# Mutating a nanobody against Enhancer of rudimentary homolog

The starting design is a nanobody that sits across helices and loops of its target, Enhancer of rudimentary homolog. CDR2 pairs backbone to backbone with a target loop, CDR3 reaches over neighboring helices, and framework residues add further contacts.

Target sequence: MSHTILLVQPTKRPEGRTYADYESVNECMEGVCKMYEEHLKRMNPNSPSITYDISQLFDFIDDLADLSCLVYRVDTQTYQPYNKDWIKEKIYVLLRRQAQQAGK

Starting nanobody: EVQLVESGGGLVQPGRSLTLSCAASGFTFSGATMGWYRQAPGKQRELVAAILRLATFYIDSVRGRFTISRDNAKNSIYLQMNSLRPEDTALYYCARIDVSDDTGSVTVYWGQGTQVTVSS

Structure prediction before any mutation:
């Protein structure tokens, strides 16, 4: 379990910056998905359920002025920063198996 | 114990539709990454579609034709398969997909599968 801090800047205005913390990287990545889902609910308030292709989430992430996270490393007792591309890759791995042999 | 039970397979003509269902038990369903895999004769098992919360992924050969969905109240996932083609013929498996937070390694829990055969 790696305590993880998500840093979100929706627009170029620094006043809009927010953050949240999570008990793990996986929970942080689910939190990023939830953030987009809440955006979709605001855009589509009359829809009972909305699923989306992961590419739509990645487009949303790309449109944020910044998105990053800080992941605690027990071995160094420090937080390592990771950017949008790393976050997108982690969400992709959570959603899709990366190695064809892992399905054995 | 994790249990995944697929149903809805059958023999259909090209261009037709089928809905596969999977009933899940033995784990907290609402937060789990779930998916459908398939294995055609002589081929390796491949991921077809996955769902995490509301985010979905499809392989290119089924995108636009197949739709994965979930119903957390019924602990179930579904695969709506439209415009079926002979190359979709396979044994279809429901799956729970776990990715380790620490290592990124993937563990997949399988059902027994349901056969889909697309031929004239």
């Amino acid at each position: 379990m790696s305590h993880t801090i998500l840093l979100v800047q929706p627009t170029k205005r620094p006043e809009g910056r927010t953050y949240a913390d999570y008990e793990s990287v996986n929970e942080c990545m689910e939190g990023v998905c939830k953030m987009y889902e809440e955006h979709l609910k605001r855009m589509n308030p009359n829809s009972p359920s909305i699923t989306y292709d992961i590419s739509q989430l990645f487009d949303f992430i790309d449109d944020l002025a910044d998105l990053s996270c800080l992941v605690y490393r027990v071995d160094t007792q420090t937080y390592q920063p990771y950017n949008k591309d790393w976050i997108k890759e982690k969400i992709y791995v959570l959603l899709r198996r990366q190695a064809q042999q892992a399905g054995k | 114990e994790v249990q995944l039970v697929e149903s809805g397979g059958g023999l259909v003509q090209p261009g037709r539709s089928l809905t596969l269902s999977c009933a899940a038990s033995g784990f907290t369903f609402s937060g789990a990454t779930m998916g459908w895999y398939r294995q055609a004769p002589g081929k390796q098992r491949e991921l077809v579609a996955a769902i995490l919360r509301l985010a979905t992924f499809y392989i290119d050969s089924v995108r636009g034709r197949f739709t994965i969905s979930r119903d957390n109240a019924k602990n179930s996932i579904y695969l709506q398969m439209n415009s079926l083609r002979p190359e979709d013929t396979a044994l279809y498996y429901c799956a729970r997909i776990d990715v380790s937070d620490d290592t990124g390694s993937v563990t997949v829990y399988w059902g027994q599968g349901t056969q889909v055969t697309v031929s004239s």

All structures and outcomes here come from computational predictions of the interface, not from measurements. Numbering is sequential along each chain, and each variant is built on the incumbent, the best design so far.

## G31I+R53Y

In the binder, G31 of CDR1 grazes target E30, while R53 of CDR2 lies against target E30 and K34 and forms a salt bridge with E37. The G31I+R53Y variant looks like a far worse binder than the incumbent in the prediction. No reliable pose emerges. Losing the salt bridge may contribute, but the mutations' effects cannot be separated.

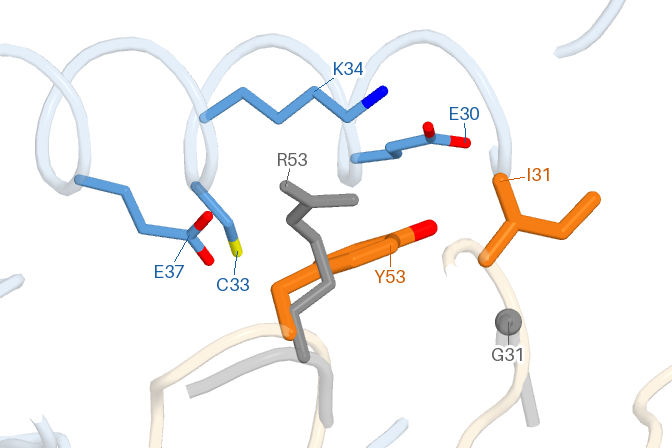
G31I+R53Y near target E30, K34 and E37, with old side chains gray, new ones orange and target residues blue. Here and below, any dashes link polar atoms that lie close in one sampled model; the description keeps to bonds found in a majority of the models.

## R53K+L54G

Beside the salt-bridging R53, binder L54 nestles against target E37, I50, T51 and Y52, with backbone hydrogen bonds to E37 and Y52. The model suggests that R53K+L54G leaves affinity lower than before. Lysine touches target E30 and C33, and glycine keeps only the Y52 bond. Lost packing and lost links to E37 probably explain the drop.

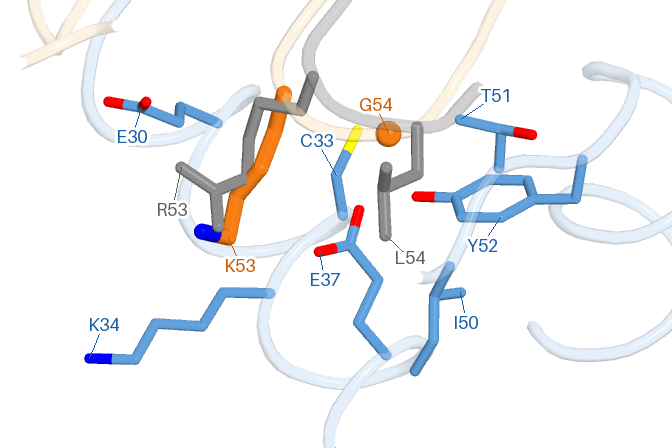
R53K+L54G with target E30, C33, E37 and Y52.

## L54I

This mutation alone replaces the CDR2 leucine lying between target E37 and Y52 with its isomer. On this prediction, L54I would make binding much weaker. The nanobody cannot be placed with confidence. Isoleucine is similarly hydrophobic but branches at the beta carbon, which may crowd the hydrogen-bonded backbone.

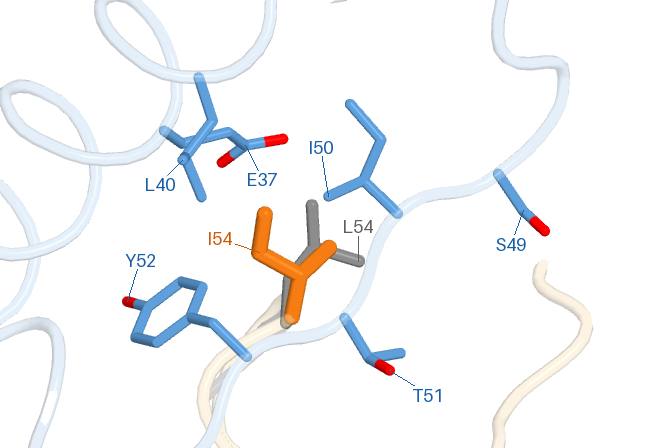
L54I among target E37, I50, T51 and Y52.

## R53V+A55L

Binder R53 pairs with target E37, and nearby A55 rests on target Y52. The R53V+A55L variant is predicted to bind far worse than the incumbent. There is no dependable pose to inspect, and either lost charge or added bulk could be responsible.

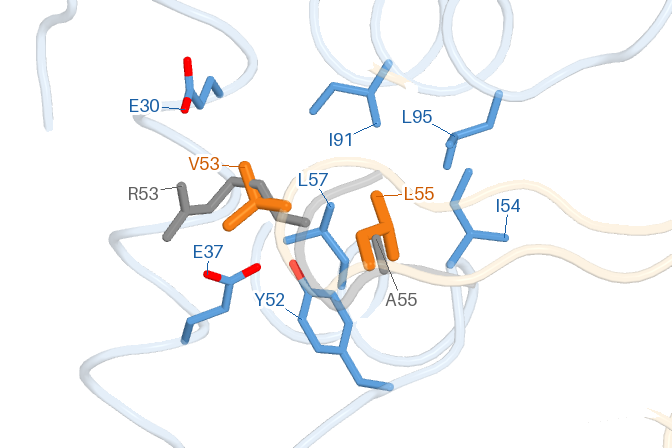
R53V+A55L with target E30, E37, Y52 and L95.

## A55I

Here only the CDR2 alanine against target Y52 changes. The model suggests that A55I leaves affinity much lower. It finds no convincing pose, so my inference is that this spot has little room for a larger side chain.

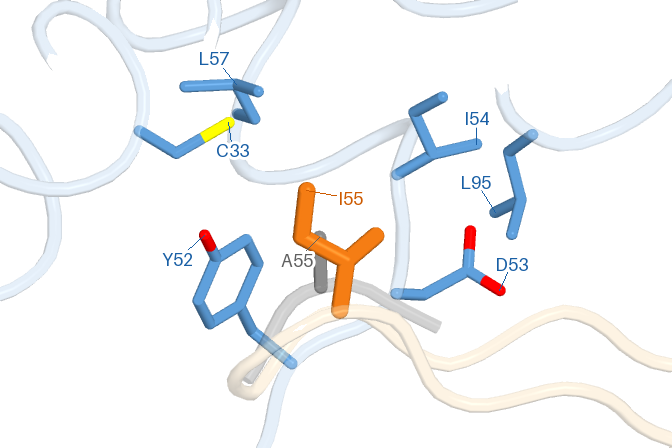
A55I near target Y52, I54, L57 and L95.

## G104D+S105G

Neither of these CDR3 residues makes a consistent target contact. On this prediction, G104D+S105G would make binding stronger, and the variant becomes the incumbent. Binder D104 forms a salt bridge with target K90, while G105 still has no steady partner. The charge pair is a plausible cause, although glycine could also help the loop adjust.

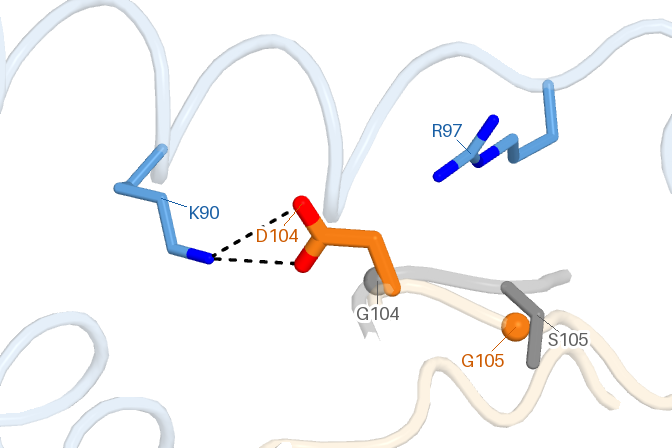
G104D+S105G with target K90 and R97.

## L54I+S100T

Binder L54 contacts target E37 and the I50 to Y52 stretch, while S100 in CDR3 brushes target N26. As modelled, this variant looks like a far worse binder than the incumbent. The pose moves, neither new residue holds a contact, and binder R53 loses its packing against target E30 and E37. Given its earlier result alone, L54I is the likelier culprit.

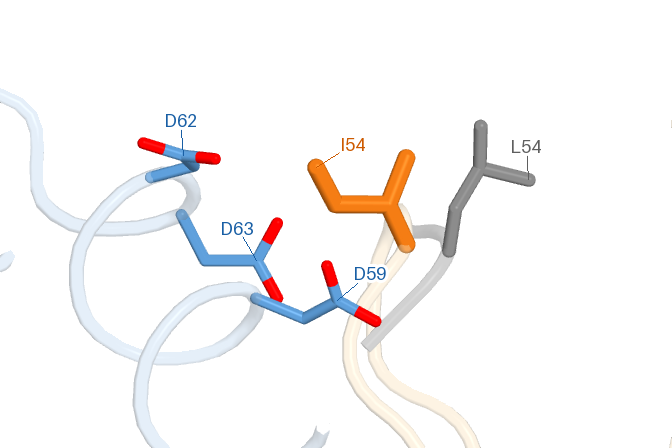
L54I, with the old binder laid onto the new pose, near target D59, D62 and D63.

## T56E+V108Q

T56 in CDR2 touches target T51 and hydrogen-bonds to the backbone of target Y52 and I54. V108 in CDR3 leans on target A102. The model suggests that T56E+V108Q lowers affinity sharply. No trustworthy pose results. Glutamate might be repelled by target D53, or glutamine might suit a nonpolar contact poorly.

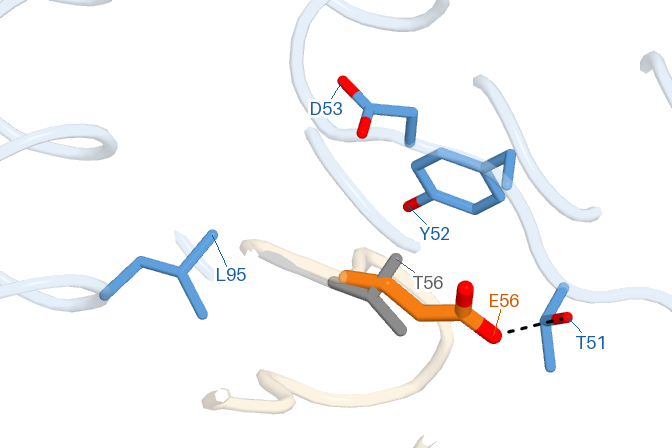
T56E beside target T51, Y52 and D53.

## G31K+L54V

Binder G31 just reaches target E30, whereas L54 is tucked against target E37 through to the Y52 loop. On this prediction, G31K+L54V would make binding much weaker. The placement is uncertain. Valine shares isoleucine's beta branch, which fits the earlier trouble at this position, though the lysine may also matter.

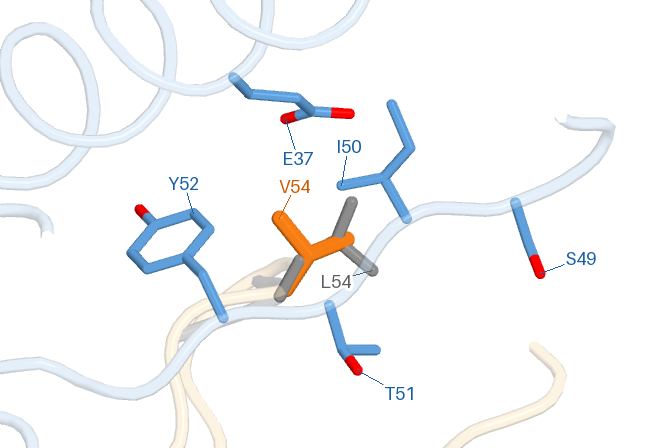
L54V among target E37, I50, T51 and Y52.

## L52I+Y58W

Within CDR2, L52 sits against target L94 and L95, and Y58 skims target D53. The L52I+Y58W variant is computed to be a far worse binder than the incumbent. Without a reliable pose, the contacts cannot say which mutation does the damage.

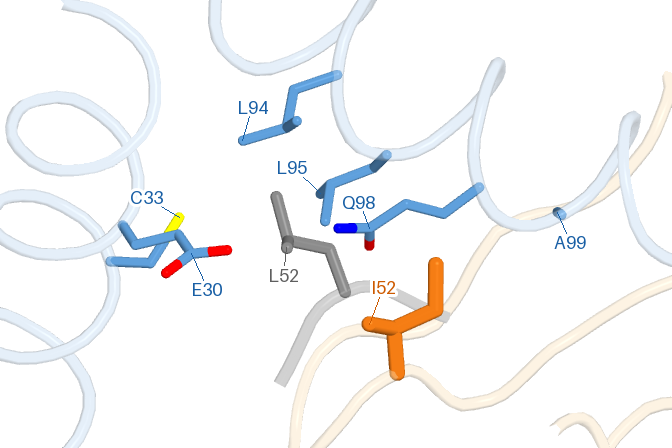
L52I near target E30, L94, L95 and Q98.

## T56W

Binder T56 lies beside target T51, its backbone paired with target Y52 and I54. The model suggests that T56W leaves affinity far lower. Tryptophan keeps the hydrogen bonds and touches target T51, Y52 and D53, but the pose shifts. The local contacts don't explain the loss; perhaps fitting the large ring compromises the wider interface.

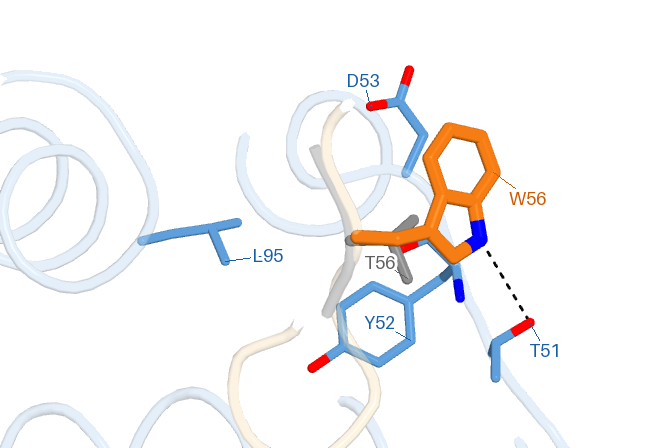
T56W with target T51, Y52, D53 and L95.

## L52I+D101K

Binder L52 meets target L94 and L95. D101 in CDR3 lies along target S24, V25 and N26, hydrogen-bonding to the backbone of the last two. On this prediction, L52I+D101K would weaken binding greatly. In a displaced pose, isoleucine touches target L95 and Q98, lysine finds no lasting partner, and framework contacts with target R96 and A99 disappear. Either the altered branching or the reversed charge could drive the move.

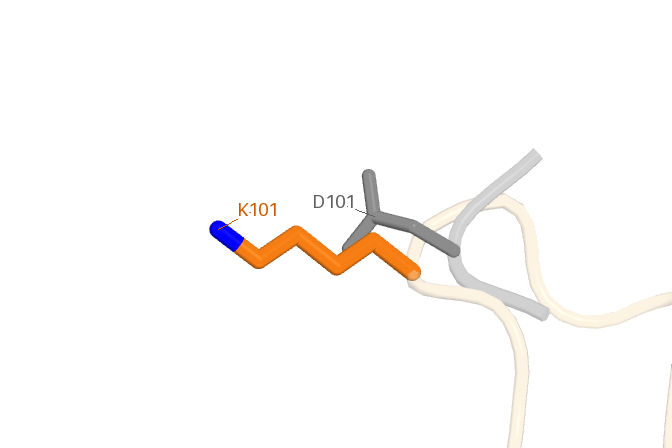
D101K, with the old binder laid onto the new pose and no target residue close enough to draw.

## R53N

This time the CDR2 arginine spanning target E30, K34 and E37 changes alone. In the model, the R53N variant looks like a worse binder than the incumbent. Asparagine only skims that helix and makes no salt bridge, suggesting that arginine's reach and charge are useful here.

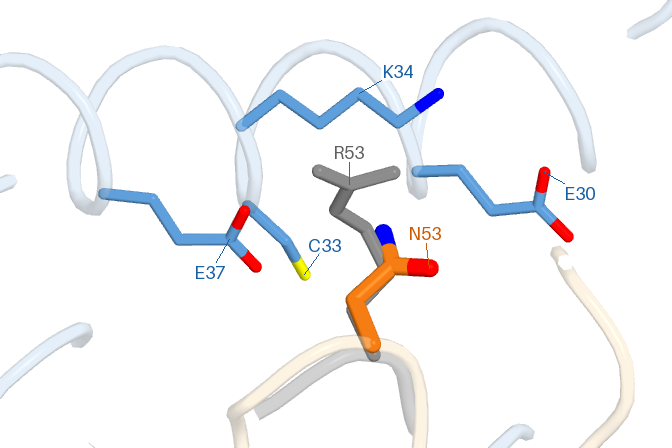
R53N facing target E30, C33, K34 and E37.

## D101L

Binder D101 contacts target S24 and bonds to the backbone of V25 and N26. The model suggests that D101L leaves affinity higher than before, so it is carried forward. Leucine settles against target V25, N26, M29, K90, V93 and L94, with a backbone hydrogen bond to N26. Binder D102 also gains a bond to the backbone of target S2. Covering this largely hydrophobic patch probably outweighs the aspartate's lost bonds.

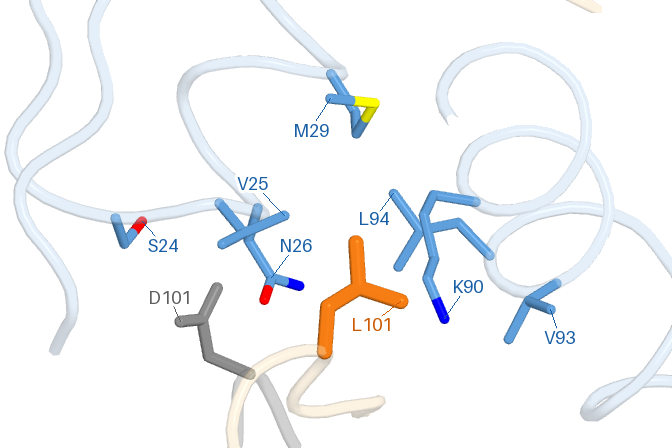
D101L among target V25, N26, M29, K90, V93 and L94.

## L101F

Binder L101 now occupies the patch around target M29, V93 and L94. On this prediction, L101F would make binding weaker. Phenylalanine retains most contacts but loses target V93, while binder D104 regains a salt bridge with target K90. The flat, larger ring may simply fit less well than leucine.

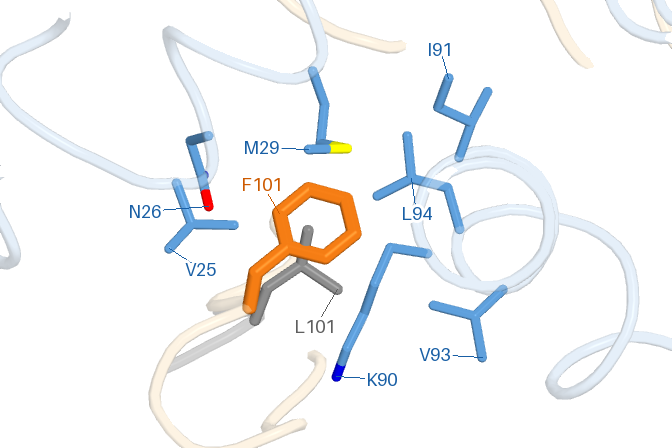
L101F among target V25, M29, K90, V93 and L94.

## F57Y+V108I

F57 in CDR2 rests against target L95 and R96, and V108 in CDR3 against target A102. The F57Y+V108I variant is predicted to be a better binder than the incumbent and replaces it. Tyrosine contacts target Y92 and R96, and isoleucine stays on A102. Elsewhere, binder Y37 bonds to the backbone of target R97, and binder R45 and V106 reach target A99 and A102 respectively, although binder L101 loses target V93. Better seating along this helix may explain the gain, which cannot be assigned to either mutation alone.

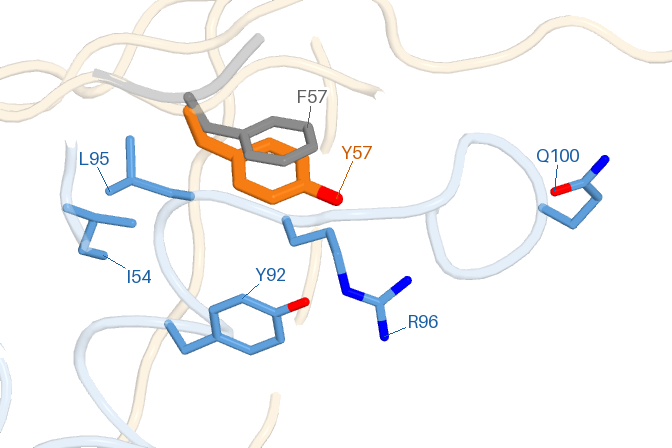
F57Y beside target Y92, L95 and R96.

## Y57K+I97W

Binder Y57 lies against target Y92 and R96, and I97 in CDR3 against target R97. The model suggests that Y57K+I97W leaves affinity much lower. The nanobody shifts, neither new side chain keeps a contact, and framework links to target R97 and A99 are lost. Lysine may be repelled by target R96, or tryptophan may be too bulky.

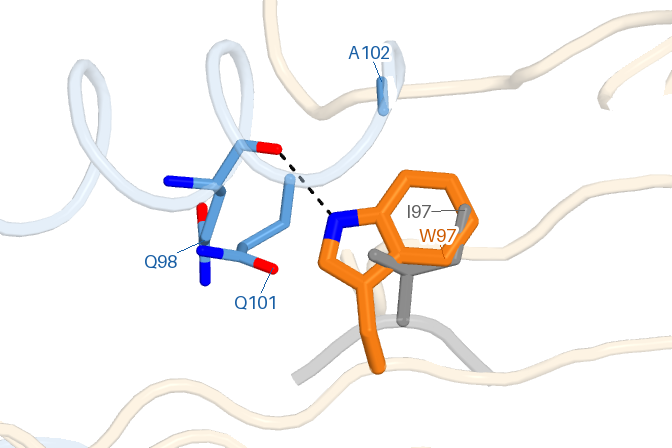
I97W, with the old binder laid onto the new pose, near target Q98, Q101 and A102.

## G31Y+T107R

G31 in CDR1 and T107 in CDR3 make only glancing contact with target E30 and A102 respectively. On this prediction, G31Y+T107R would leave binding about the same, so the incumbent stays. Tyrosine brushes target S49 and arginine has no stable contact, suggesting that both positions are peripheral.

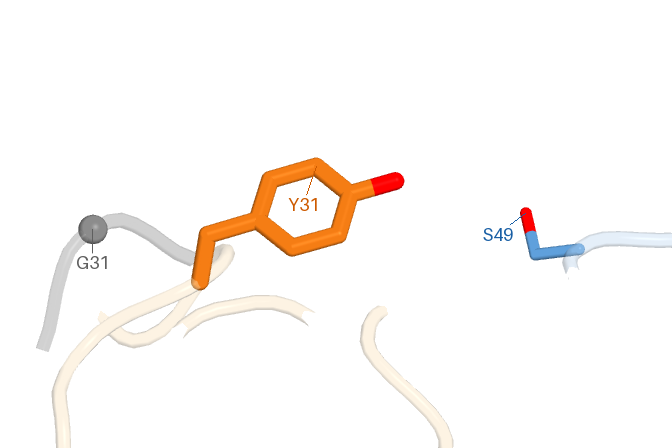
G31Y near target S49.

## T56V

Binder T56 pairs with target Y52 and I54 through its backbone, and its hydroxyl adds a bond to the Y52 backbone. As modelled, the T56V variant looks like neither a better nor a worse binder, and it is not kept. Valine preserves the backbone pairing and trades the hydroxyl bond for contact with target T51. Compact size therefore seems more important than the hydroxyl.

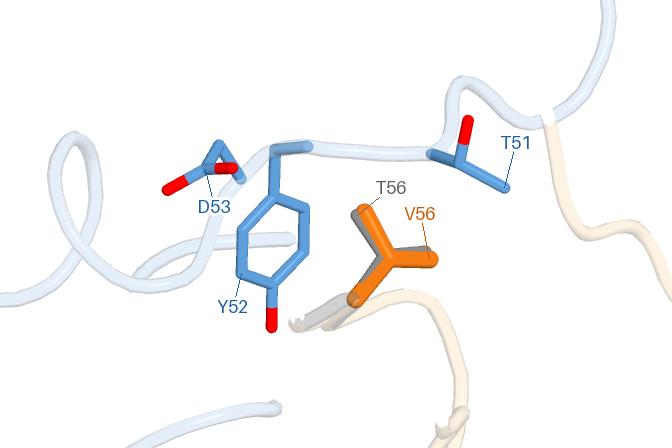
T56V beside target T51, Y52 and D53.

## The final design and what the target wants

The best design carries F57Y+D101L+G104D+S105G+V108I. It is predicted to bind far better than the start, with a confidently modelled interface.

Final nanobody: EVQLVESGGGLVQPGRSLTLSCAASGFTFSGATMGWYRQAPGKQRELVAAILRLATYYIDSVRGRFTISRDNAKNSIYLQMNSLRPEDTALYYCARIDVSLDTDGVTIYWGQGTQVTVSS

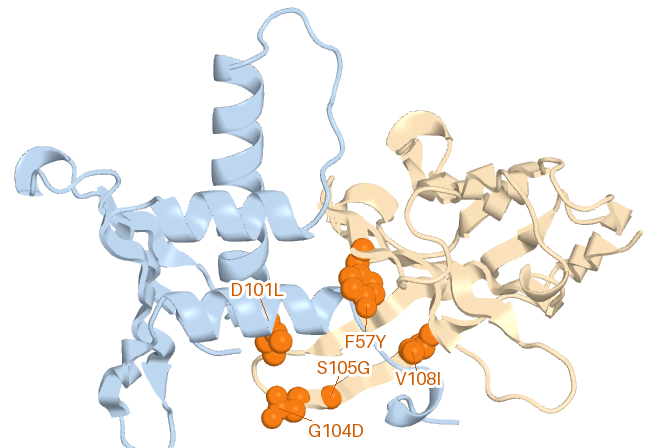
The final complex, with the target pale blue, the binder pale orange and side chains that differ from the start as orange spheres.

The predictions favor preserving the core of the binder's CDR2: leucine at 52 against target L94 and L95, arginine at 53 reaching target E37, leucine at 54, a small alanine at 55, and compact threonine or valine at 56, where the backbones pair. In CDR3, they favor leucine over aspartate or phenylalanine at 101, facing the patch around target M29 and L94. Binder D104 with G105, and Y57 with I108, are supported only as pairs.

They argue against beta branching at binder position 54, a shorter side chain at 53, and bulk at 55 or 56. Isoleucine at 52, lysine at 57 or 101, and tryptophan at 97 also look risky, though each appears only alongside another mutation.